# A minibinder against 6-phospho-beta-glucosidase ascB

The starting design was a 72-residue minibinder with no well-defined placement on its target, the bacterial 6-phospho-beta-glucosidase ascB. All structures and binding outcomes here were computed, not measured.

Target sequence, possibly a single domain: MASFPQGFLWGGALAANQSEGAYLEGGKGLTTVDTLPHGAHRLPVKLGLEKRFTLREDEFYPSHQAIDFYHRYKEDIALMAEMGFSVFRTSIAWSRLFPRGDEQQPNPQGIAFYRSLFEECKKHGIEPLVTLCHFDVPMHLVMEYGSWRNRKMVDFFSHYARTALKLLTAW

Starting design: RILITVDVGRDDNGEKYPNITVYFDDDDDDDDDEEELEIMKDILKKLIEMQNEDNGNFTVSKKSEEEVDEFL

The two are predicted to dock like this:
């Protein structure tokens, strides 16, 4: 029978697109999740039955504000530590590090945010379990290259992953 | 659908390192195709190359579909 180790506690699971909000702050680019509306069109767009490449003024997009983790992360991580979390599952938003996804140099503001986020986790003894791509692809890569059906995505994602891993290994 | 995660592993000395896990969900409907799968395999290959270049500062593993459901 599997058992939980003493002193190990699974925390909540978040993803950047479900928690951060601030969907264009800090130089972040638009992603495929940022165009996912609230309401009747949400499921069709999520399932790929309806294409959504741009924002519509008559729609509400829950991921744009979410729980504002982008600004509140220090408070939220401190609360996780108070609740006894030792592990925190989240993701990096690819488009914070590479707003278009095909850049050579990462966005310094995105680097700074995730470095600070992971340092805050370390400060509280919380180990991040980080997803590199939680279905949120930079919209520019979708529009310009056709997303995961284009072999150039190998190089774009690999460059992003190398950048993200340097952030994670510095903690 | 593809999910790529990094978690924390420990070596024999207890030193922390990132552990990259790649999840495939290729039993979706017919919008999965051969090109997309081959691209994902090449991404996995690139991640393994990064592991070797970084002198083992992280590892790469593939999780079963059952383990992917656990993370979602």
């Amino acid at each position: 029978m599997a058992s939980f180790p003493q002193g190990f506690l699974w925390g909540g699971a978040l993803a950047a697109n479900q928690s951060e909000g601030a969907y264009l702050e800090g130089g972040k680019g638009l992603t495929t999740v940022d165009t996912l509306p609230h309401g009747a069109h949400r499921l069709p767009v999520k399932l790929g039955l309806e294409k959504r490449f741009t924002l519509r003024e008559d729609e509400f997009y829950p991921s744009h504000q979410a729980i504002d983790f982008y600004h509140r992360y220090k408070e939220d991580i401190a609360l996780m530590a108070e609740m006894g979390f030792s592990v925190f599952r989240t993701s990096i938003a690819w488009s914070r590090l590479f707003p278009r996804g095909d850049e050579q140099q990462p966005n310094p503001q995105g680097i700074a945010f995730y470095r600070s986020l992971f340092e805050e986790c370390k400060k509280h003894g919380i180990e991040p379990l980080v997803t590199l791509c939680h279905f949120d692809v930079p919209m520019h890569l979708v529009m310009e290259y056709g997303s995961w059906r284009n072999r150039k995505m190998v190089d774009f994602f690999s460059h992003y992953a190398r950048t993200a891993l340097k952030l994670l290994t510095a903690w | 659908r593809i999910l790529i995660t990094v978690d924390v592993g420990r070596d024999d000395n207890g030193e922390k390192y990132p552990n990259i896990t790649v999840y495939f969900d290729d039993d979706d409907d017919d919008d999965d195709d051969e090109e997309e799968l081959e691209i994902m395999k090449d991404i996995l290959k690139k991640l393994i190359e990064m592991q070797n270049e970084d002198n083992g500062n992280f590892t790469v593993s593939k999780k079963s579909e059952e383990e992917v459901d656990e993370f979602l």

Each trial altered the best design so far, called the template. Residues numbered up to 72 belong to the binder, and all higher numbers to the target.

## The first strand

Trial 1 changed L to V at position 3, where no contacts could be assigned. Predicted affinity stayed about level. The shorter side chain left the placement unresolved.

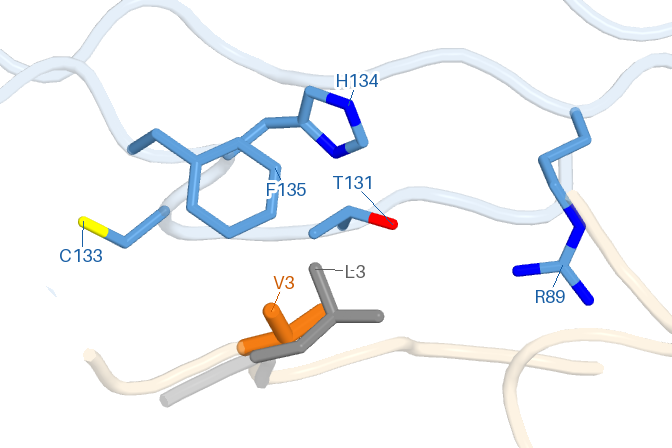
L to V at position 3 near target T131, H134 and F135, with the old side chain gray, the new one orange and target residues blue. Throughout, dashed lines are the polar contacts of just the one model drawn; some don't hold up in repeat predictions, and the text doesn't count them.

Trial 2 changed V to A at position 6, also without known partners. The model estimated little change in binding. With the binder still unplaced, this revealed little about the position.

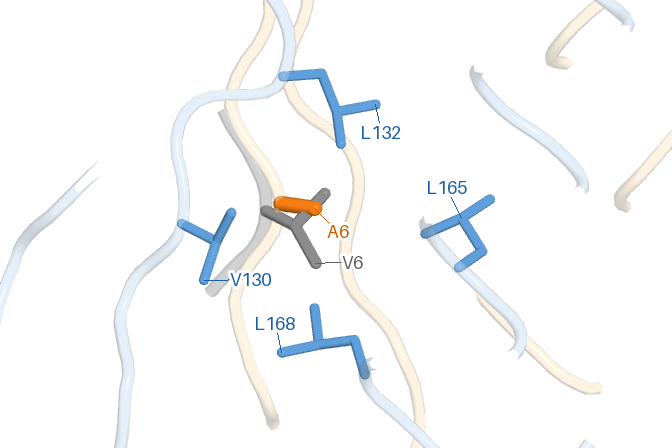
V to A at position 6 near target V130, L132 and L168.

Trial 3 changed I to V at position 4 and T to V at position 5, neither with defined contacts. The pair was predicted to leave the binder about equally potent. Contacts did emerge: V4 formed a backbone hydrogen bond with L132 and rested against L132 and F157, while V5 met L129. The template nevertheless stayed as it was.

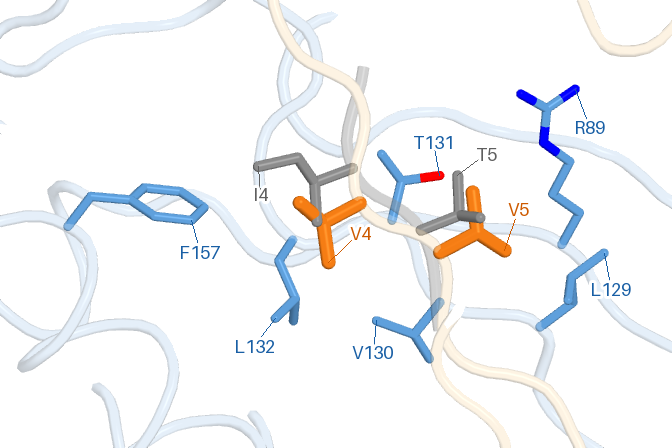
I to V at position 4 and T to V at position 5 near target L129, L132 and F157.

Trial 4 changed D to A at position 7 and R to I at position 10, again without assignable partners. In short, the prediction was no real change. Removing two charges did not settle the binder.

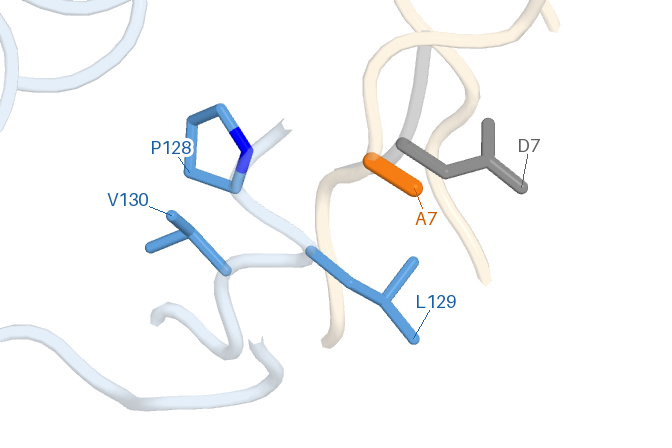
D to A at position 7 near target P128, L129 and V130.

## The second strand and the approach to the helix

Trial 5 changed P to F at position 18, a second-strand residue with no established contacts. Predicted affinity rose, and the variant became the template. F18 lay against the helical residues L168 and T169. Phenylalanine probably helped by supplying a broad nonpolar surface, and perhaps by restoring the backbone NH that proline lacks.

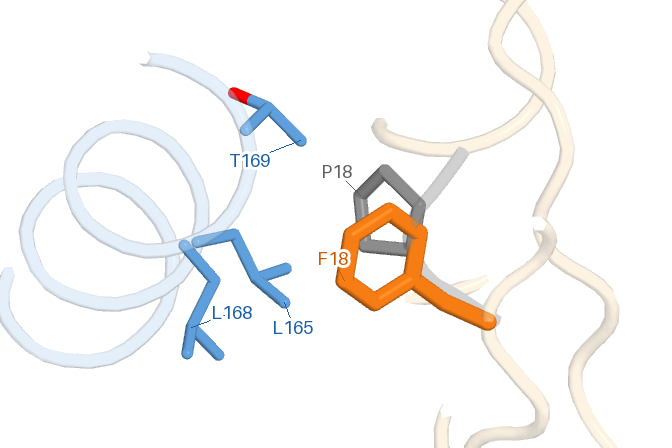
P to F at position 18 near target L165, L168 and T169.

Trial 6 changed D to Y at position 32, a loop residue that grazed R149. The model estimated similar binding. Y32 found no lasting partner. The first strand lost backbone bonds from I4 but gained others from I2 and V6, apparently an even exchange.

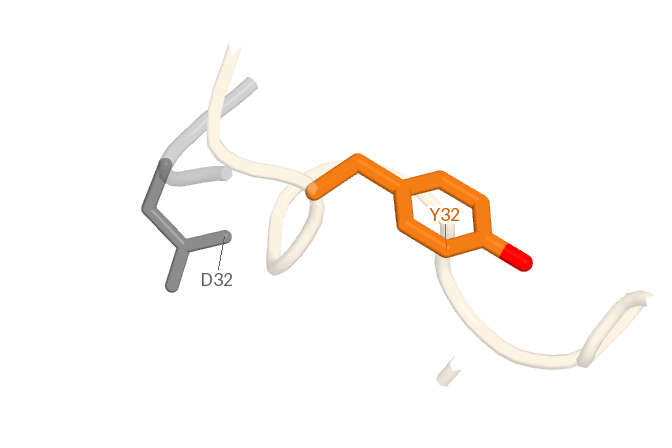
D to Y at position 32, with the old binder laid onto the new pose and no target residue near enough to draw.

Trial 7 changed E to K at position 35, in the first helix, where it brushed R149. The variant was expected to be about as potent as the template. K35 made no stable contact, while E36 came against R149. The tolerated charge reversal suggested that E35 contributed little in this template.

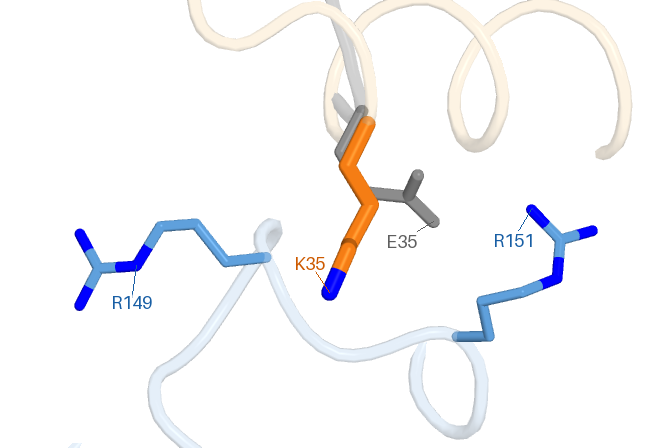
E to K at position 35 near target R149 and R151.

## The first helix and the neighbouring strand

Trial 8 changed I to F at position 2, E to H at position 35 and I to F at position 43. I2 had touched W148 and bonded to the F135 backbone, E35 had skimmed R149, and I43 had sat against W148, V154 and F157. The short version was much worse predicted binding. The binder lost its defined placement. Two new rings may have crowded the surface around W148, though no change was tested alone.

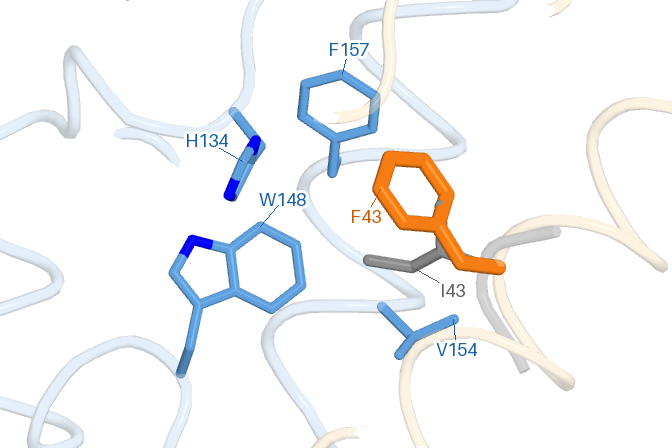
I to F at position 43 near target W148, V154 and F157.

Trial 9 changed E to Y at position 35 and D to E at position 42. E35 had only brushed R149, whereas D42 formed a salt bridge with R151 and touched V154. Predicted affinity fell. Again the placement became uncertain. Glutamate's extra length may have disturbed the bridge, but the tyrosine could also have been responsible.

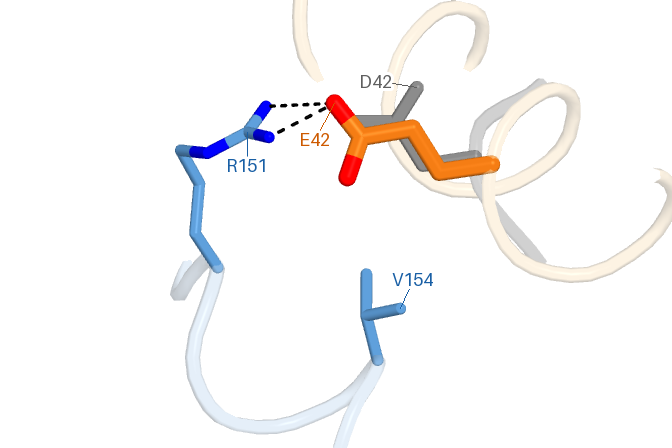
D to E at position 42 near target R151 and V154.

Trial 10 changed I to V at position 4 and V to P at position 8. I4 had bonded to the backbone of L132 and C133 and touched L132 and F157; V8 had grazed E127, P128 and L129. The model estimated much stronger binding, and both changes entered the template. V4 kept these contacts except the C133 bond, and P8 settled against E127 and L129. Elsewhere, K46 gained a salt bridge with D155 and F18 left L168. Proline may have stiffened the strand in a useful shape, although the two contributions were not separated.

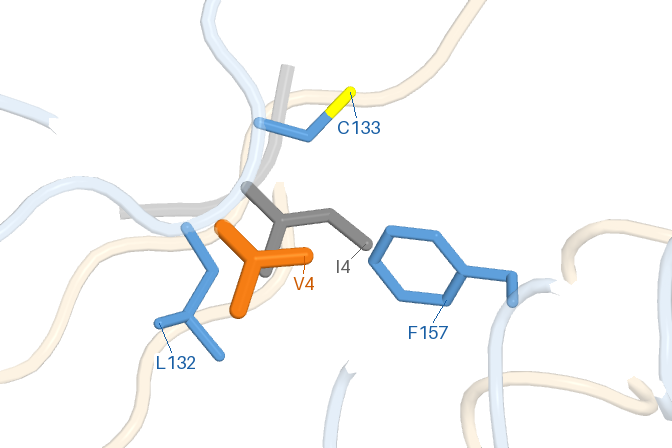
I to V at position 4 near target L132, C133 and F157.

Trial 11 changed R to Q at position 1, E to F at position 36 and I to V at position 43. R1 had touched F135, E36 had touched W148, and I43 had spanned W148, V154 and F157. The set was predicted to make the binder far less potent. Q1 and F36 kept the same partners, but V43 no longer reached W148. The K46 bridge and an L72 contact with R89 also vanished, despite added backbone bonds along the first strand. Together with trial 8, this hinted that position 43 suited isoleucine's size, without proving it.

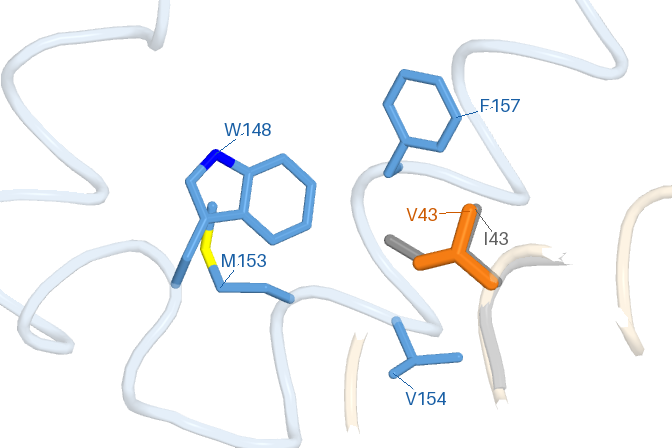
I to V at position 43 near target W148, V154 and F157.

Trial 12 changed I to L at position 2, I to V at position 39 and N to M at position 55. I2 had lain against C133, W148 and F157, and I39 against W148 through R151 and V154; N55, in a loop, had no regular partner. In brief, better binding was predicted, and all three were carried forward. L2 kept its partners and added a backbone bond with F135, while V39 retained W148, R151 and V154. M55 rested along R162 and K166 and made a backbone hydrogen bond to T169. V4 regained its C133 bond, and V6 left L165. Methionine plausibly helped by covering the nonpolar stems of the two basic residues, but its share was unknown.

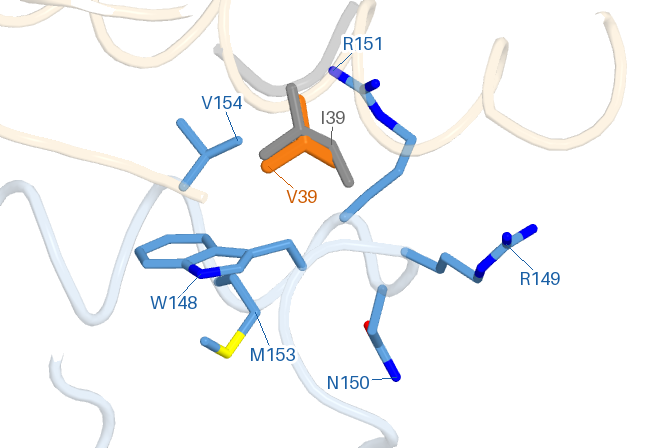
I to V at position 39 near target W148, R151 and V154.

Trial 13 changed D to P at position 29, a loop residue without stable contacts, and M to Y at position 40, which touched W148. Predicted affinity held roughly steady, so neither was kept. P29 remained unengaged and Y40 still met W148, suggesting that a ring offered nothing beyond methionine.

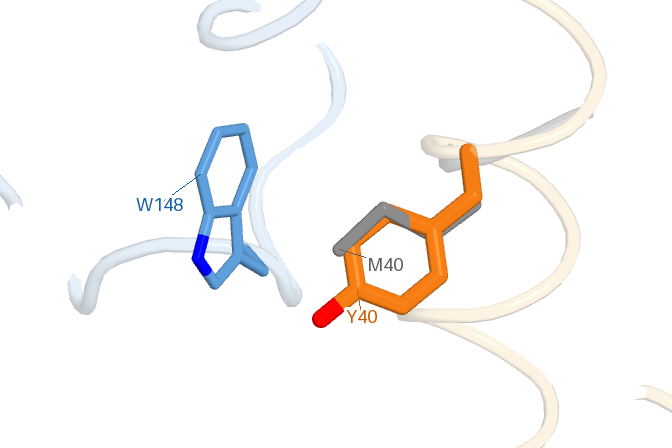
M to Y at position 40 near target W148.

## The strands and the second helix

Trial 14 changed K to R at position 16, which formed a salt bridge with E127, and G to P at position 56, which grazed T169. The model estimated essentially unchanged binding, and the template stood. R16 preserved the bridge, so either positive side chain seemed to serve. P56 leaned on T169, and V6 and M55 reached L165, but M55 lost its hydrogen bond, perhaps offsetting these gains.

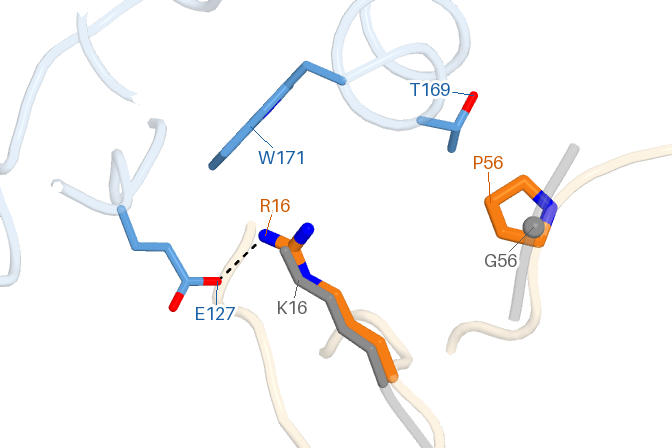
K to R at position 16 and G to P at position 56 near target E127 and T169.

Trial 15 changed T to Y at position 5 and F to W at position 18. T5 had lightly touched R89, V130 and T131, while F18 rested on T169. The pair was expected to make the binder more potent, and it joined the template. Y5 lay against T131, and W18 covered both L168 and T169. F58 also reached T169, F71 gained a backbone bond to H134, and L72 met F135. The larger rings probably filled out the interface, though neither could be credited alone.

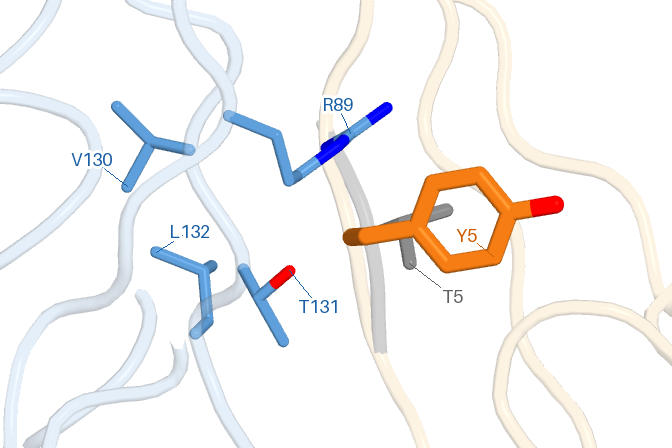
T to Y at position 5 near target R89, V130 and T131.

Trial 16 changed L to K at position 3, V to A at position 6 and D to S at position 7. L3 had touched H134 and F135, V6 had touched L132 and L168 while bonding to the V130 backbone, and D7 had formed a salt bridge with R89. The upshot was worse predicted binding. K3 retained only H134, A6 only its backbone bond, and S7 merely brushed L129. The K16 bridge also disappeared. New contacts from W18 apparently could not replace the lost packing and charge pairs. Changes at positions 6 and 7 had seemed harmless earlier, perhaps because the binder then had no settled interface to lose.

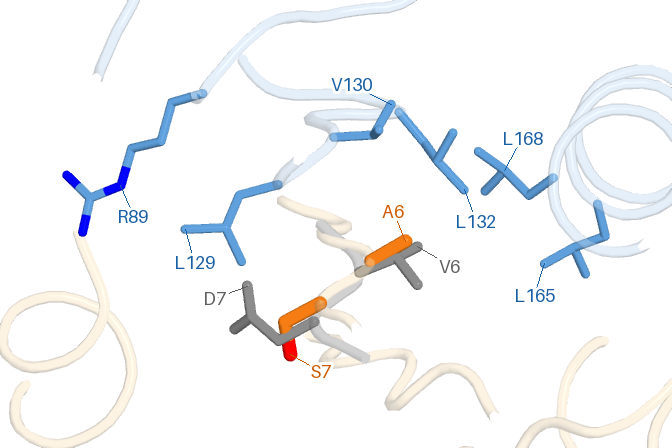
V to A at position 6 and D to S at position 7 near target R89, L132 and L168.

Trial 17 changed F to D at position 71, in the second helix, where it lay against R89 and H134 and made a backbone bond to H134. Predicted affinity dropped. D71 scarcely reached H134, and L72 lost F135. Aspartate formed no bridge with R89, suggesting that this site valued a broad surface over an opposite charge.

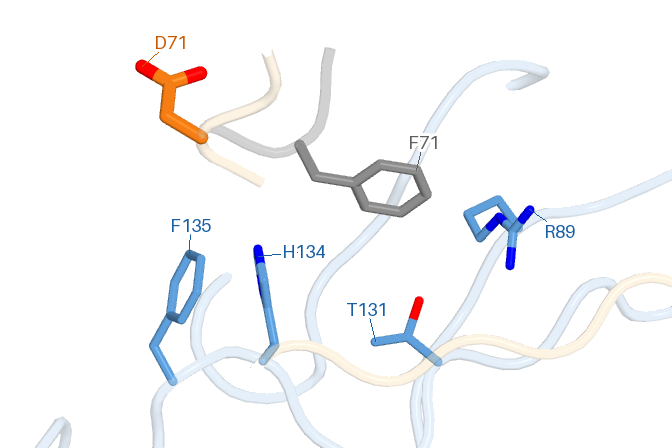
F to D at position 71 near target R89, H134 and F135.

Trial 18 changed L to I at position 2, P to E at position 8 and F to Y at position 71. L2 had touched C133, W148 and F157 and bonded to F135; P8 had met E127 and L129; F71 had engaged R89 and H134. The model estimated weaker binding. I2 kept only W148 and the F135 bond, and E8 brought its negative charge close to E127. Y71 gained a hydrogen bond to R89 but stopped packing against H134. Repulsion at position 8 was a plausible cause, though not an isolated one.

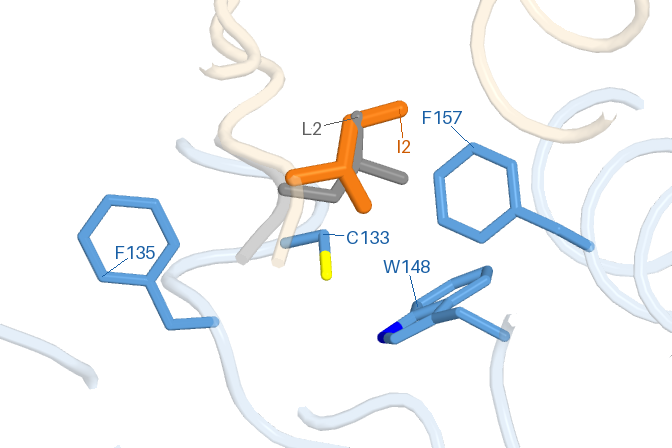
L to I at position 2 near target C133, F135, W148 and F157.

## The interface as a whole

The best design came from trial 15 and was predicted to bind far better than the start, with a well-defined interface. It carried seven changes: L2, V4, Y5, P8, W18, V39 and M55.

Final design: RLLVYVDPGRDDNGEKYWNITVYFDDDDDDDDDEEELEVMKDILKKLIEMQNEDMGNFTVSKKSEEEVDEFL

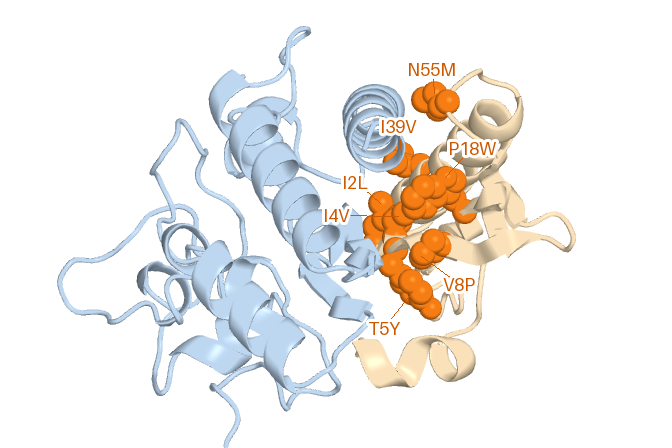
The final complex, with the target pale blue, the binder pale orange and side chains that differ from the start as orange spheres.

The predictions favored a binder strand paired with the target backbone between V130 and F135, with aliphatic residues at positions 2, 4 and 6 facing W148, L132, F157 and L168. Along the first helix, V39, M40 and I43 covered the nonpolar patch of W148, V154 and F157. Aromatic rings were favored at position 18, against L168 and T169, and at position 71, against R89 and H134; these two had the clearest support, from single changes. Y5, P8 and M55 came with predicted gains only alongside other changes.

Around this core, the modelled interface paired opposite charges: D7 with R89, K16 with E127, D33 and E35 with R149, D42 with R151, and E53 with R162. The predictions argued against proline at position 18 and aspartate at position 71. More tentatively, they disfavored an acid beside E127, resizing I43, and stripping the first strand of its nonpolar contacts and salt bridge.